Researcher: The target is a DUF1835 domain-containing protein from Bacillaceae, possibly just one domain of it: MIHIVNGDILASKLQGISGKIINWREMYDFGPLHSSWSNEELIKKRADFFEEKLEIPSSLFITNCYKQLAQLNEITQDEEVVLWFEHDRYDQTMLMYILTQLANRHHQNLSIG

The starting binder is a nanobody, numbered sequentially rather than by an antibody scheme: DVQLVESGGGLVQPGGSLRLSCAASGDYLSIRAMGWYRQAPGKQRELVATIFKNGTTFYADSVKGRFTISRDNAKNTVYLQMNSLRPEDTAVYYCNAYYYDPSRDFEQYWGQGTLVTVSS

Folding the sequences together gives this model.
Amino acid sequence: MIHIVNGDILASKLQGISGKIINWREMYDFGPLHSSWSNEELIKKRADFFEEKLEIPSSLFITNCYKQLAQLNEITQDEEVVLWFEHDRYDQTMLMYILTQLANRHHQNLSIG
Amino acid sequence: DVQLVESGGGLVQPGGSLRLSCAASGDYLSIRAMGWYRQAPGKQRELVATIFKNGTTFYADSVKGRFTISRDNAKNTVYLQMNSLRPEDTAVYYCNAYYYDPSRDFEQYWGQGTLVTVSS
């Protein structure tokens, strides 16, 4: 069983739950987003934004983004994936992105925690 | 760790002004943006204003032209000047800091919140 959470606050709610936790830390409150962009284009454009405005080296941002995506590749098709997101507008954007990535990997055993 | 302390909330009449302050302490040198969110009872938390490391700013449409975010780097303090206040601005206002460290990735730090009530 895999649990995907959006930061340390939600991780505390999983005390006593068995399974692996993937902590999705990218923040979608800022930066360019477009539903028609490939992962490569999205990540590059966001890396440019975060380097310009937040002074975060784009190579580090890009590396962290692909590291997060790579964690999704480790989920087997028969594993249950539970998604834990707070009820706010920005978590809804993160949720939709993660759902798209899981759908592209043909995961079907999904639930909302 | 980073600690954020807000001040400046209170009761004000419609059309009035308030200035919120948020002082950062602790490991603040890796802060990449600071700003304000607000949450009214029964509503989702929303972004109000942010000042980025490079000095540029962002404002929610609902506050543009009325609110101004500014930063004093010597004091590690961010201010929100709120003018022409309306009853719909009534909320708890939270200071937020976006922190980035190569070994820890992104983190967010939150203040305790300060209540702003706009009522006659």
């Amino acid at each position: 069983m895999i649990h995907i959470v959006n930061g340390d606050i939600l991780a505390s709610k999983l005390q006593g739950i068995s399974g692996k936790i993937i902590n999705w830390r990218e923040m979608y409150d800022f930066g360019p987003l477009h539903s028609s962009w490939s992962n490569e284009e999205l990540i590059k454009k966001r890396a440019d934004f975060f380097e310009e405005k937040l002074e975060i080296p784009s190579s580090l941002f890009i590396t962290n983004c692909y590291k997060q995506l790579a964690q999704l590749n480790e989920i087997t098709q028969d594993e249950e994936v539970v998604l834990w997101f707070e009820h706010d507008r920005y978590d809804q954007t993160m949720l939709m992105y993660i759902l798209t990535q899981l759908a592209n990997r043909h995961h079907q055993n999904l639930s909302i925690g | 760790d980073v600690q954020l302390v807000e001040s400046g909330g209170g009761l004000v009449q419609p059309g009035g002004s308030l200035r919120l302050s948020c002082a950062a302490s602790g490991d603040y040198l890796s802060i990449r943006a600071m700003g304000w969110y607000r949450q009214a009872p029964g509503k989702q938390r929303e972004l109000v204003a942010t000042i980025f490391k490079n000095g540029t700013t962002f404002y929610a449409d609902s506050v543009k032209g009325r609110f101004t975010i500014s930063r004093d780097n010597a004091k590690n303090t961010v201010y929100l000047q709120m003018n022409s206040l309306r009853p719909e601005d009534t909320a708890v206002y939270y200071c937020n800091a976006y922190y980035y460290d190569p070994s820890r990735d992104f983190e967010q730090y939150w203040g305790q919140g300060t209540l702003v009530t706009v009522s006659s």

How does it sit?

Modeller: Nothing here has been made or assayed; all structures and binding effects are computed. The binder's CDR3 lies across target M27, F30, F50, I56, L60 and F61. Its CDR2 and the CDR1 residue R32 meet the target's E52–I56 stretch, while its framework reaches target D29, D88 and Y90.

Researcher: Can the F106Q variant, changed in CDR3, out-bind the starting design?

Modeller: Yes, it is predicted to. The phenylalanine rests against target M27, F50, I56 and F61. Glutamine gives that up, but hydrogen-bonds to the backbone of target M27 while its own backbone bonds to target R25. Binder R32 also gains a bond to target L54's backbone. These polar links apparently outweigh the lost packing, and F106Q becomes the baseline.

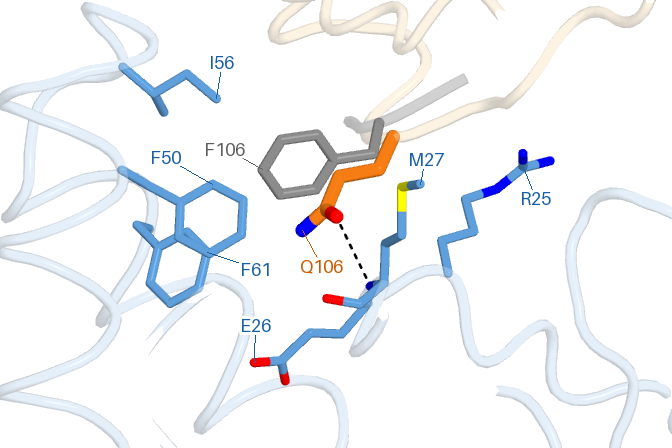
F106Q near target R25, M27, F50, I56 and F61, with the old side chain gray, the new one orange and target residues blue. These views use one predicted model apiece and draw its polar contacts as dashes; the discussion ignores those that don't recur across predictions.

Researcher: True or false: Y100V, also in CDR3, would boost predicted affinity.

Modeller: False; it goes down. The tyrosine lies against target I56 and L60 and hydrogen-bonds to target N64. Valine keeps only I56, probably because it is too short to span the patch and has no hydroxyl.

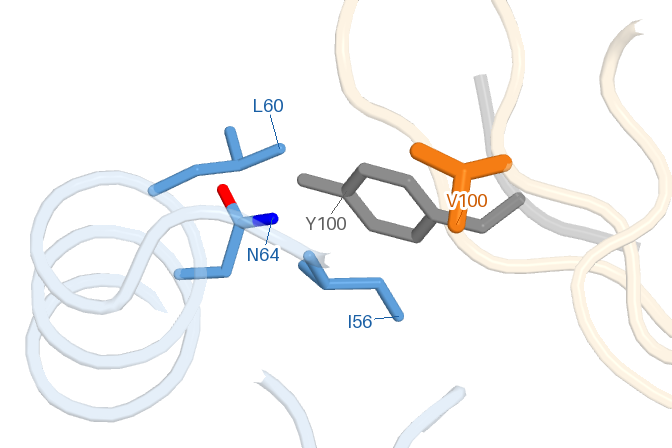
Y100V with target I56, L60 and N64.

Researcher: Is binding lost with Q106V?

Modeller: Yes, modelled binding declines. Valine only grazes target R25, and glutamine's hydrogen bonds to target R25 and M27 disappear. With both phenylalanine and valine trailing glutamine, a polar side chain seems to suit this position on the current baseline.

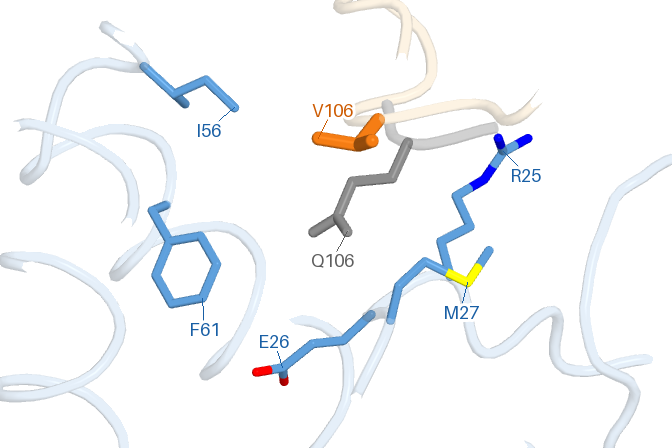
Q106V with target R25, M27, I56 and F61.

Researcher: Can F52G/Q108V, in CDR2 and CDR3, beat the baseline?

Modeller: No, the prediction falls far short. Binder F52 nestles among target F30, F49, K53 and L54, and binder Q108 leans on target M27. The nanobody now docks differently, with both new residues hardly engaged. Losing a well-surrounded aromatic ring is a plausible cause, but the mutations' effects cannot be separated.

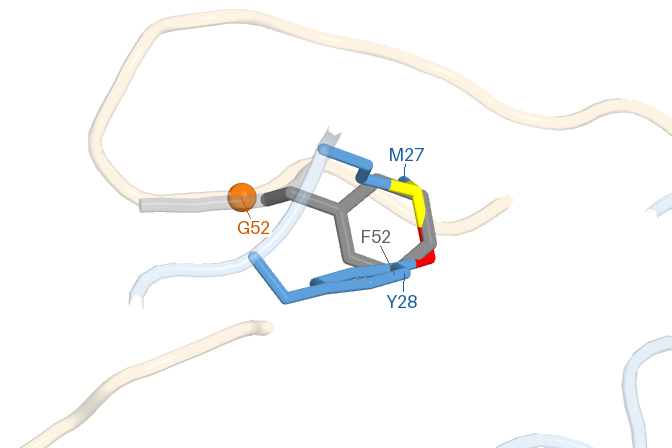
F52G with target M27 and Y28, the old binder overlaid on the new pose.

Researcher: True or false: the CDR2 pair K53D/T56A would raise affinity.

Modeller: False; computed affinity drops. Binder K53 makes a backbone-to-backbone hydrogen bond with target K53 and lies along target L54 and E55, while binder T56 also bonds to target K53. In the variant's altered pose, the aspartate brushes target M27 and the alanine meets target R25. An acid near target E55 may be unwelcome, though neither mutation is isolated.

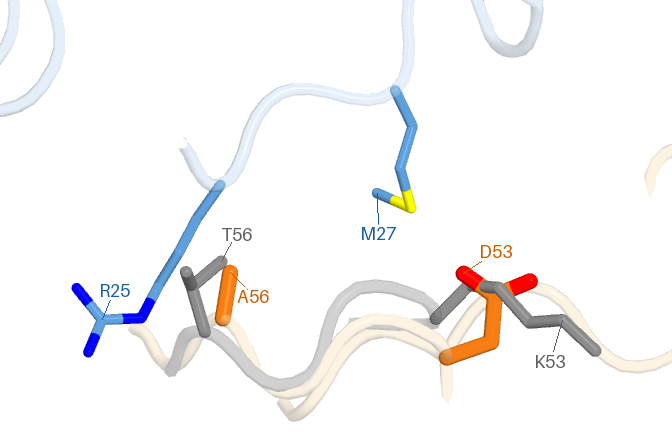
K53D/T56A with target R25 and M27, the old binder overlaid on the new pose.

Researcher: Does Y100L cost binding?

Modeller: Yes, heavily, in the prediction. Leucine finds no lasting contact in place of tyrosine's with target I56, L60 and N64. The pose shifts, binder R32 loses its bonds to the target backbone, and binder F52 leaves target F49. Hydrophobicity alone seems insufficient here, although the contacts don't explain why leucine disrupts more than valine.

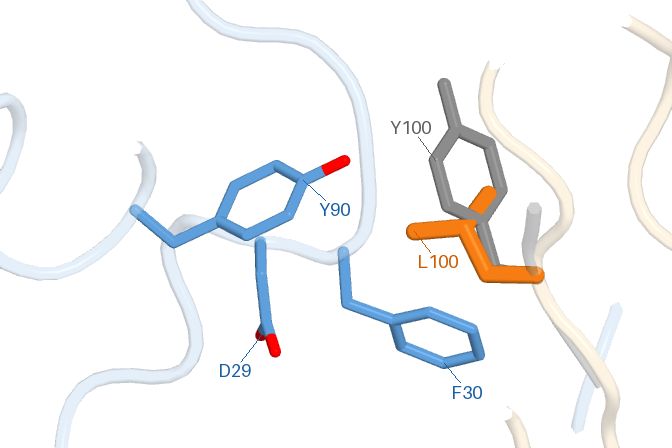
Y100L with target D29, F30 and Y90, the old binder overlaid on the new pose.

Researcher: Can the Y100D variant outdo the baseline?

Modeller: No, it is expected to bind more weakly. The nanobody settles in another orientation, with the aspartate against target F30. Aspartate can accept hydrogen bonds, but a short, charged group is presumably a poor substitute for a ring covering target I56 and L60.

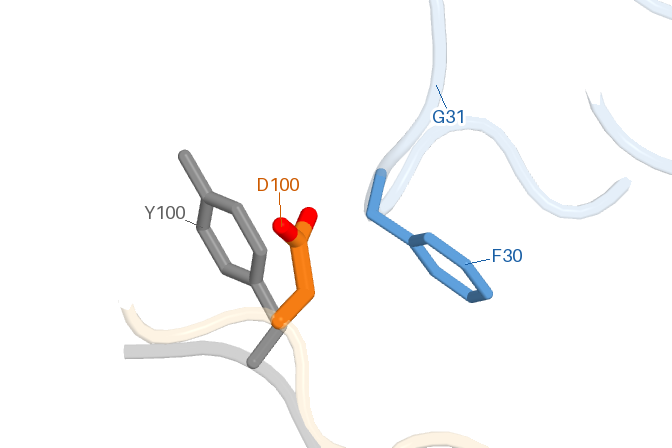
Y100D with target F30 and G31, the old binder overlaid on the new pose.

Researcher: True or false: R32F, in CDR1, would strengthen binding.

Modeller: False; predicted binding falls sharply. The arginine lies against target L54 and I56 and hydrogen-bonds to the backbone of target L54 and E55. Phenylalanine's ring cannot donate such bonds, which may explain the loss. No reliable docking emerges, so its own contacts are unknown.

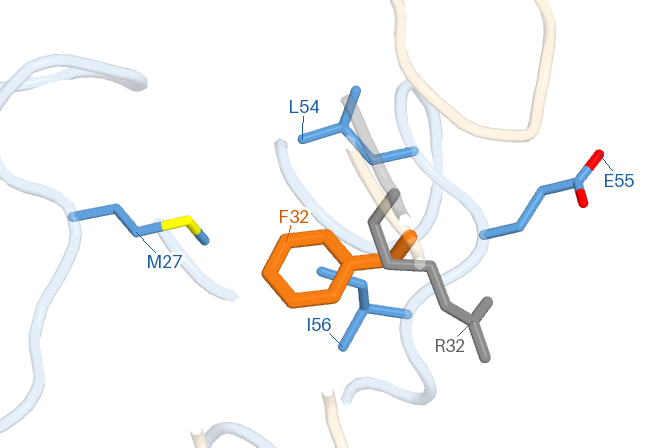
R32F with target M27, L54, E55 and I56.

Researcher: Is binding lost with N54W, in CDR2?

Modeller: Yes, it weakens in the model. The asparagine hydrogen-bonds to target E52's backbone and pairs its own backbone with that of target K53. Tryptophan ends up in a different binding mode, against target G7, R25 and M27 and backbone-bonded to target D8. Its bulk probably fits the original polar site poorly.

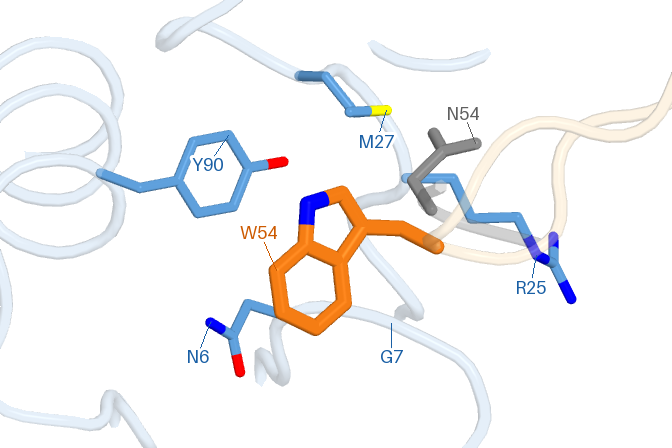
N54W with target G7, R25 and M27, the old binder overlaid on the new pose.

Researcher: Can the CDR3 variant Y98W/Q108K out-bind the baseline?

Modeller: No, the predictions roughly tie. Like the tyrosine, tryptophan covers target M27, F30, F50 and L54, though it trades I56 for D29. Lysine keeps glutamine's contact with target M27 and adds a salt bridge to target D29, and binder R104 gains one to target D8. The extra charge pairs bring no clear net benefit, so the baseline stays F106Q.

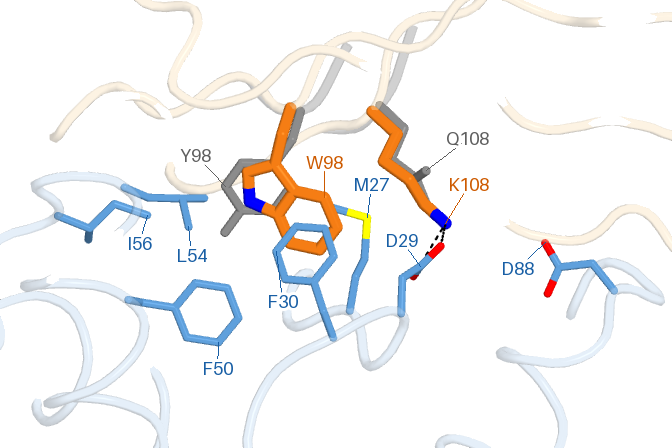
Y98W/Q108K with target M27, D29, F30, F50, L54 and I56.

Researcher: True or false: Y98S would improve affinity.

Modeller: False; modelled affinity decreases. Serine retains target M27 but loses F30, F50, L54 and I56, and binder R32's bonds to the target backbone go too. This hydrophobic patch appears to need a large ring, which tyrosine and tryptophan both supply.

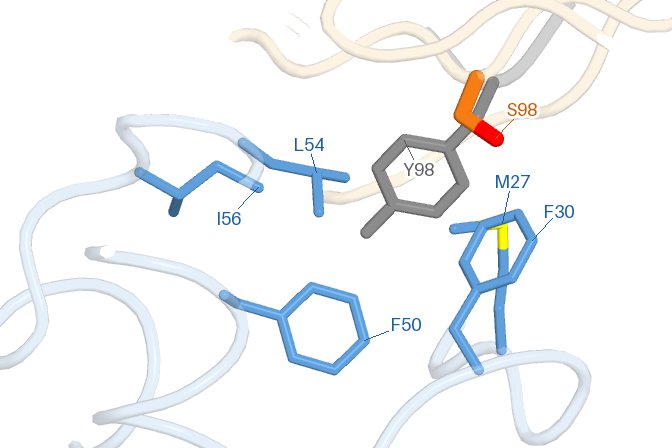
Y98S with target M27, F30, F50, L54 and I56.

Researcher: Does binding suffer with F52I/Y100L?

Modeller: Yes, the predicted decline is large. The nanobody reorients: isoleucine meets target M27 instead of the F30, F49, K53 and L54 cluster, and leucine merely skims target D29 and F30. Y100L is already very damaging alone, so this says little about isoleucine at binder position 52.

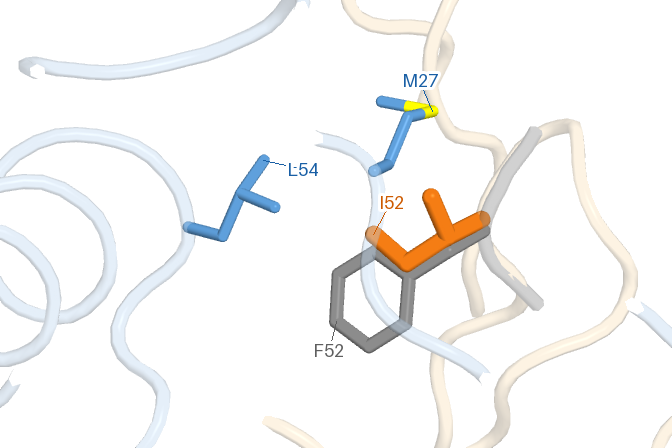
F52I with target M27 and L54, the old binder overlaid on the new pose.

Researcher: Can the N54D variant surpass the baseline?

Modeller: No, it is predicted to be much weaker. Aspartate keeps the backbone pairing with target K53 and even forms a salt bridge with it. However, it loses asparagine's bond to target E52's backbone and puts a negative charge near that glutamate. Lacking an amide donor probably matters, and repulsion may add to the cost.

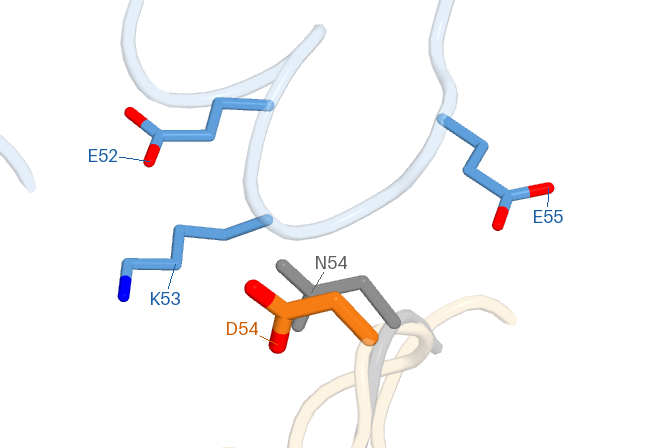
N54D with target E52, K53 and E55.

Researcher: True or false: D105E/E107D, in CDR3, would boost affinity.

Modeller: True; computed affinity goes up. Binder position 105 goes from resting on target R25 to only grazing target N23 and R25, while position 107 keeps its salt bridge to R25. The gains lie elsewhere: the backbones of binder D101 and R104 bond to target R25, and binder Y100 reaches target F61. Exchanging the acids' lengths may seat the loop better, though neither mutation can take the credit alone. Both join F106Q in the baseline.

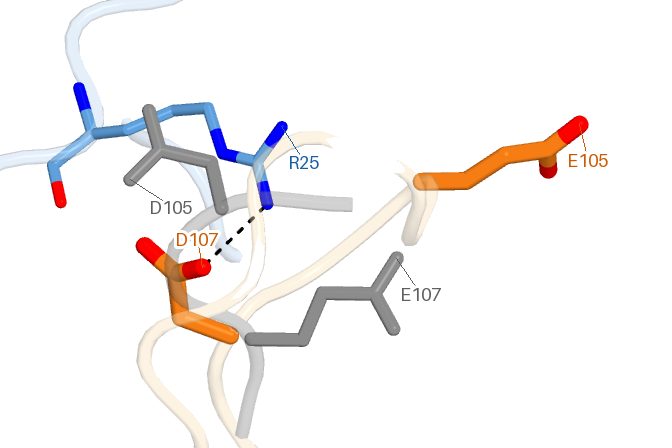
D105E/E107D with target R25, the old binder overlaid on the new pose.

Researcher: Is binding lost with Y100T/Q108L?

Modeller: Yes, a steep loss is predicted. In the baseline, binder Y100 spans target I56, L60, F61 and N64, and binder Q108 touches target M27 and hydrogen-bonds to target D8. The variant binds in another pose, with threonine on target F30 and leucine scarcely reaching target K53 and L54. That fits the other Y100 replacements, but Q108L may contribute.

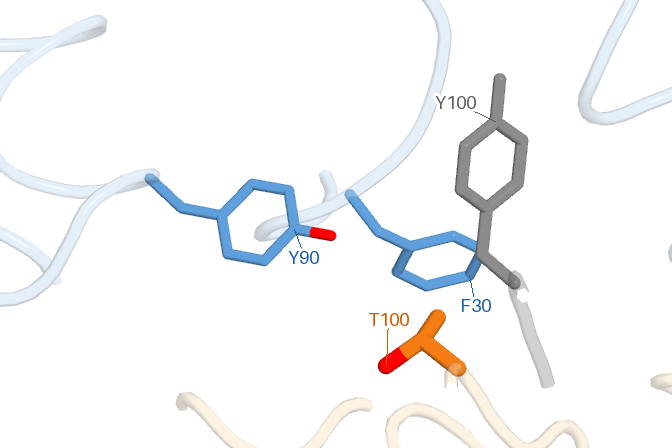
Y100T with target F30 and Y90, the old binder overlaid on the new pose.

Researcher: Can N54D/Y98W out-bind the baseline?

Modeller: No, it falls short in the model. Tryptophan keeps tyrosine's hydrophobic partners and adds target I56. Aspartate stays against target K53 but again lacks the bond to target E52's backbone, making it the likelier culprit. The drop is smaller than for N54D alone, but the baseline differs, so that doesn't establish a rescue by tryptophan.

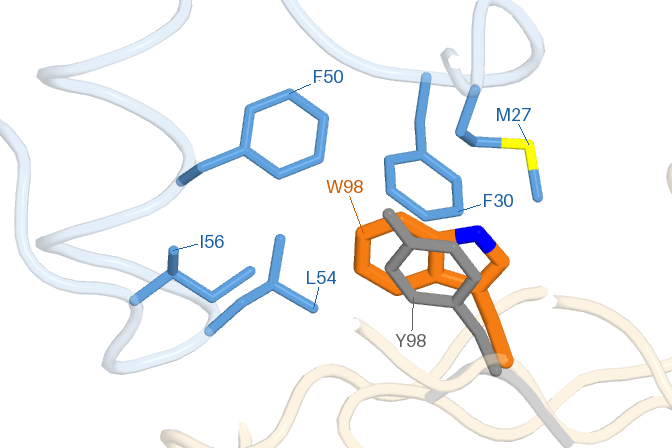
Y98W with target M27, F30, F50, L54 and I56.

Researcher: Which design comes out best overall?

Modeller: D105E/F106Q/E107D, with a confidently modelled interface and far better predicted binding than the start. Its sequence is: DVQLVESGGGLVQPGGSLRLSCAASGDYLSIRAMGWYRQAPGKQRELVATIFKNGTTFYADSVKGRFTISRDNAKNTVYLQMNSLRPEDTAVYYCNAYYYDPSREQDQYWGQGTLVTVSS

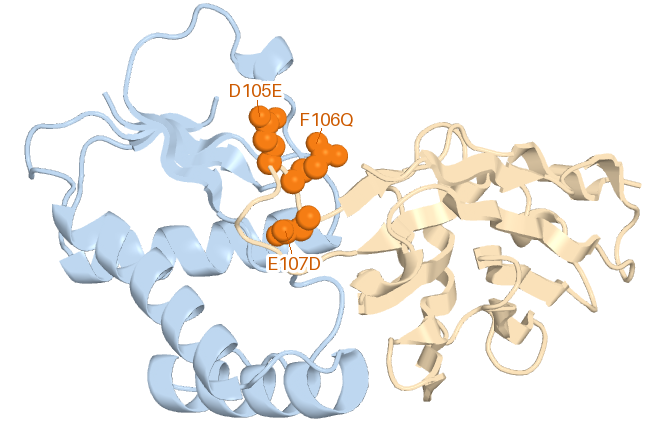
The final complex, target pale blue and binder pale orange, with side chains that differ from the start as orange spheres.

Researcher: What does this target want from a binder?

Modeller: The predictions favor aromatic rings over its hydrophobic surface. Binder position 98 needs a large one for target M27, F30, F50 and L54. Position 100 prefers tyrosine, which covers target I56, L60 and F61 and bonds to N64. Binder F52, against target F30 and F49, looks worth keeping, though it is only changed alongside other mutations.

Around that core, they favor hydrogen-bond donors for the target's backbone: binder R32 for target L54 and E55, and binder N54 for target E52. In CDR3, they favor glutamine at 106, whose own contacts are no longer prominent in the final model, and E105 together with D107, with target R25 held by a salt bridge and bonds to the loop's backbone.

They argue against smaller side chains at binder positions 98 and 100, phenylalanine at 32, and tryptophan or aspartate at 54, where even a new salt bridge does not make up for what is lost.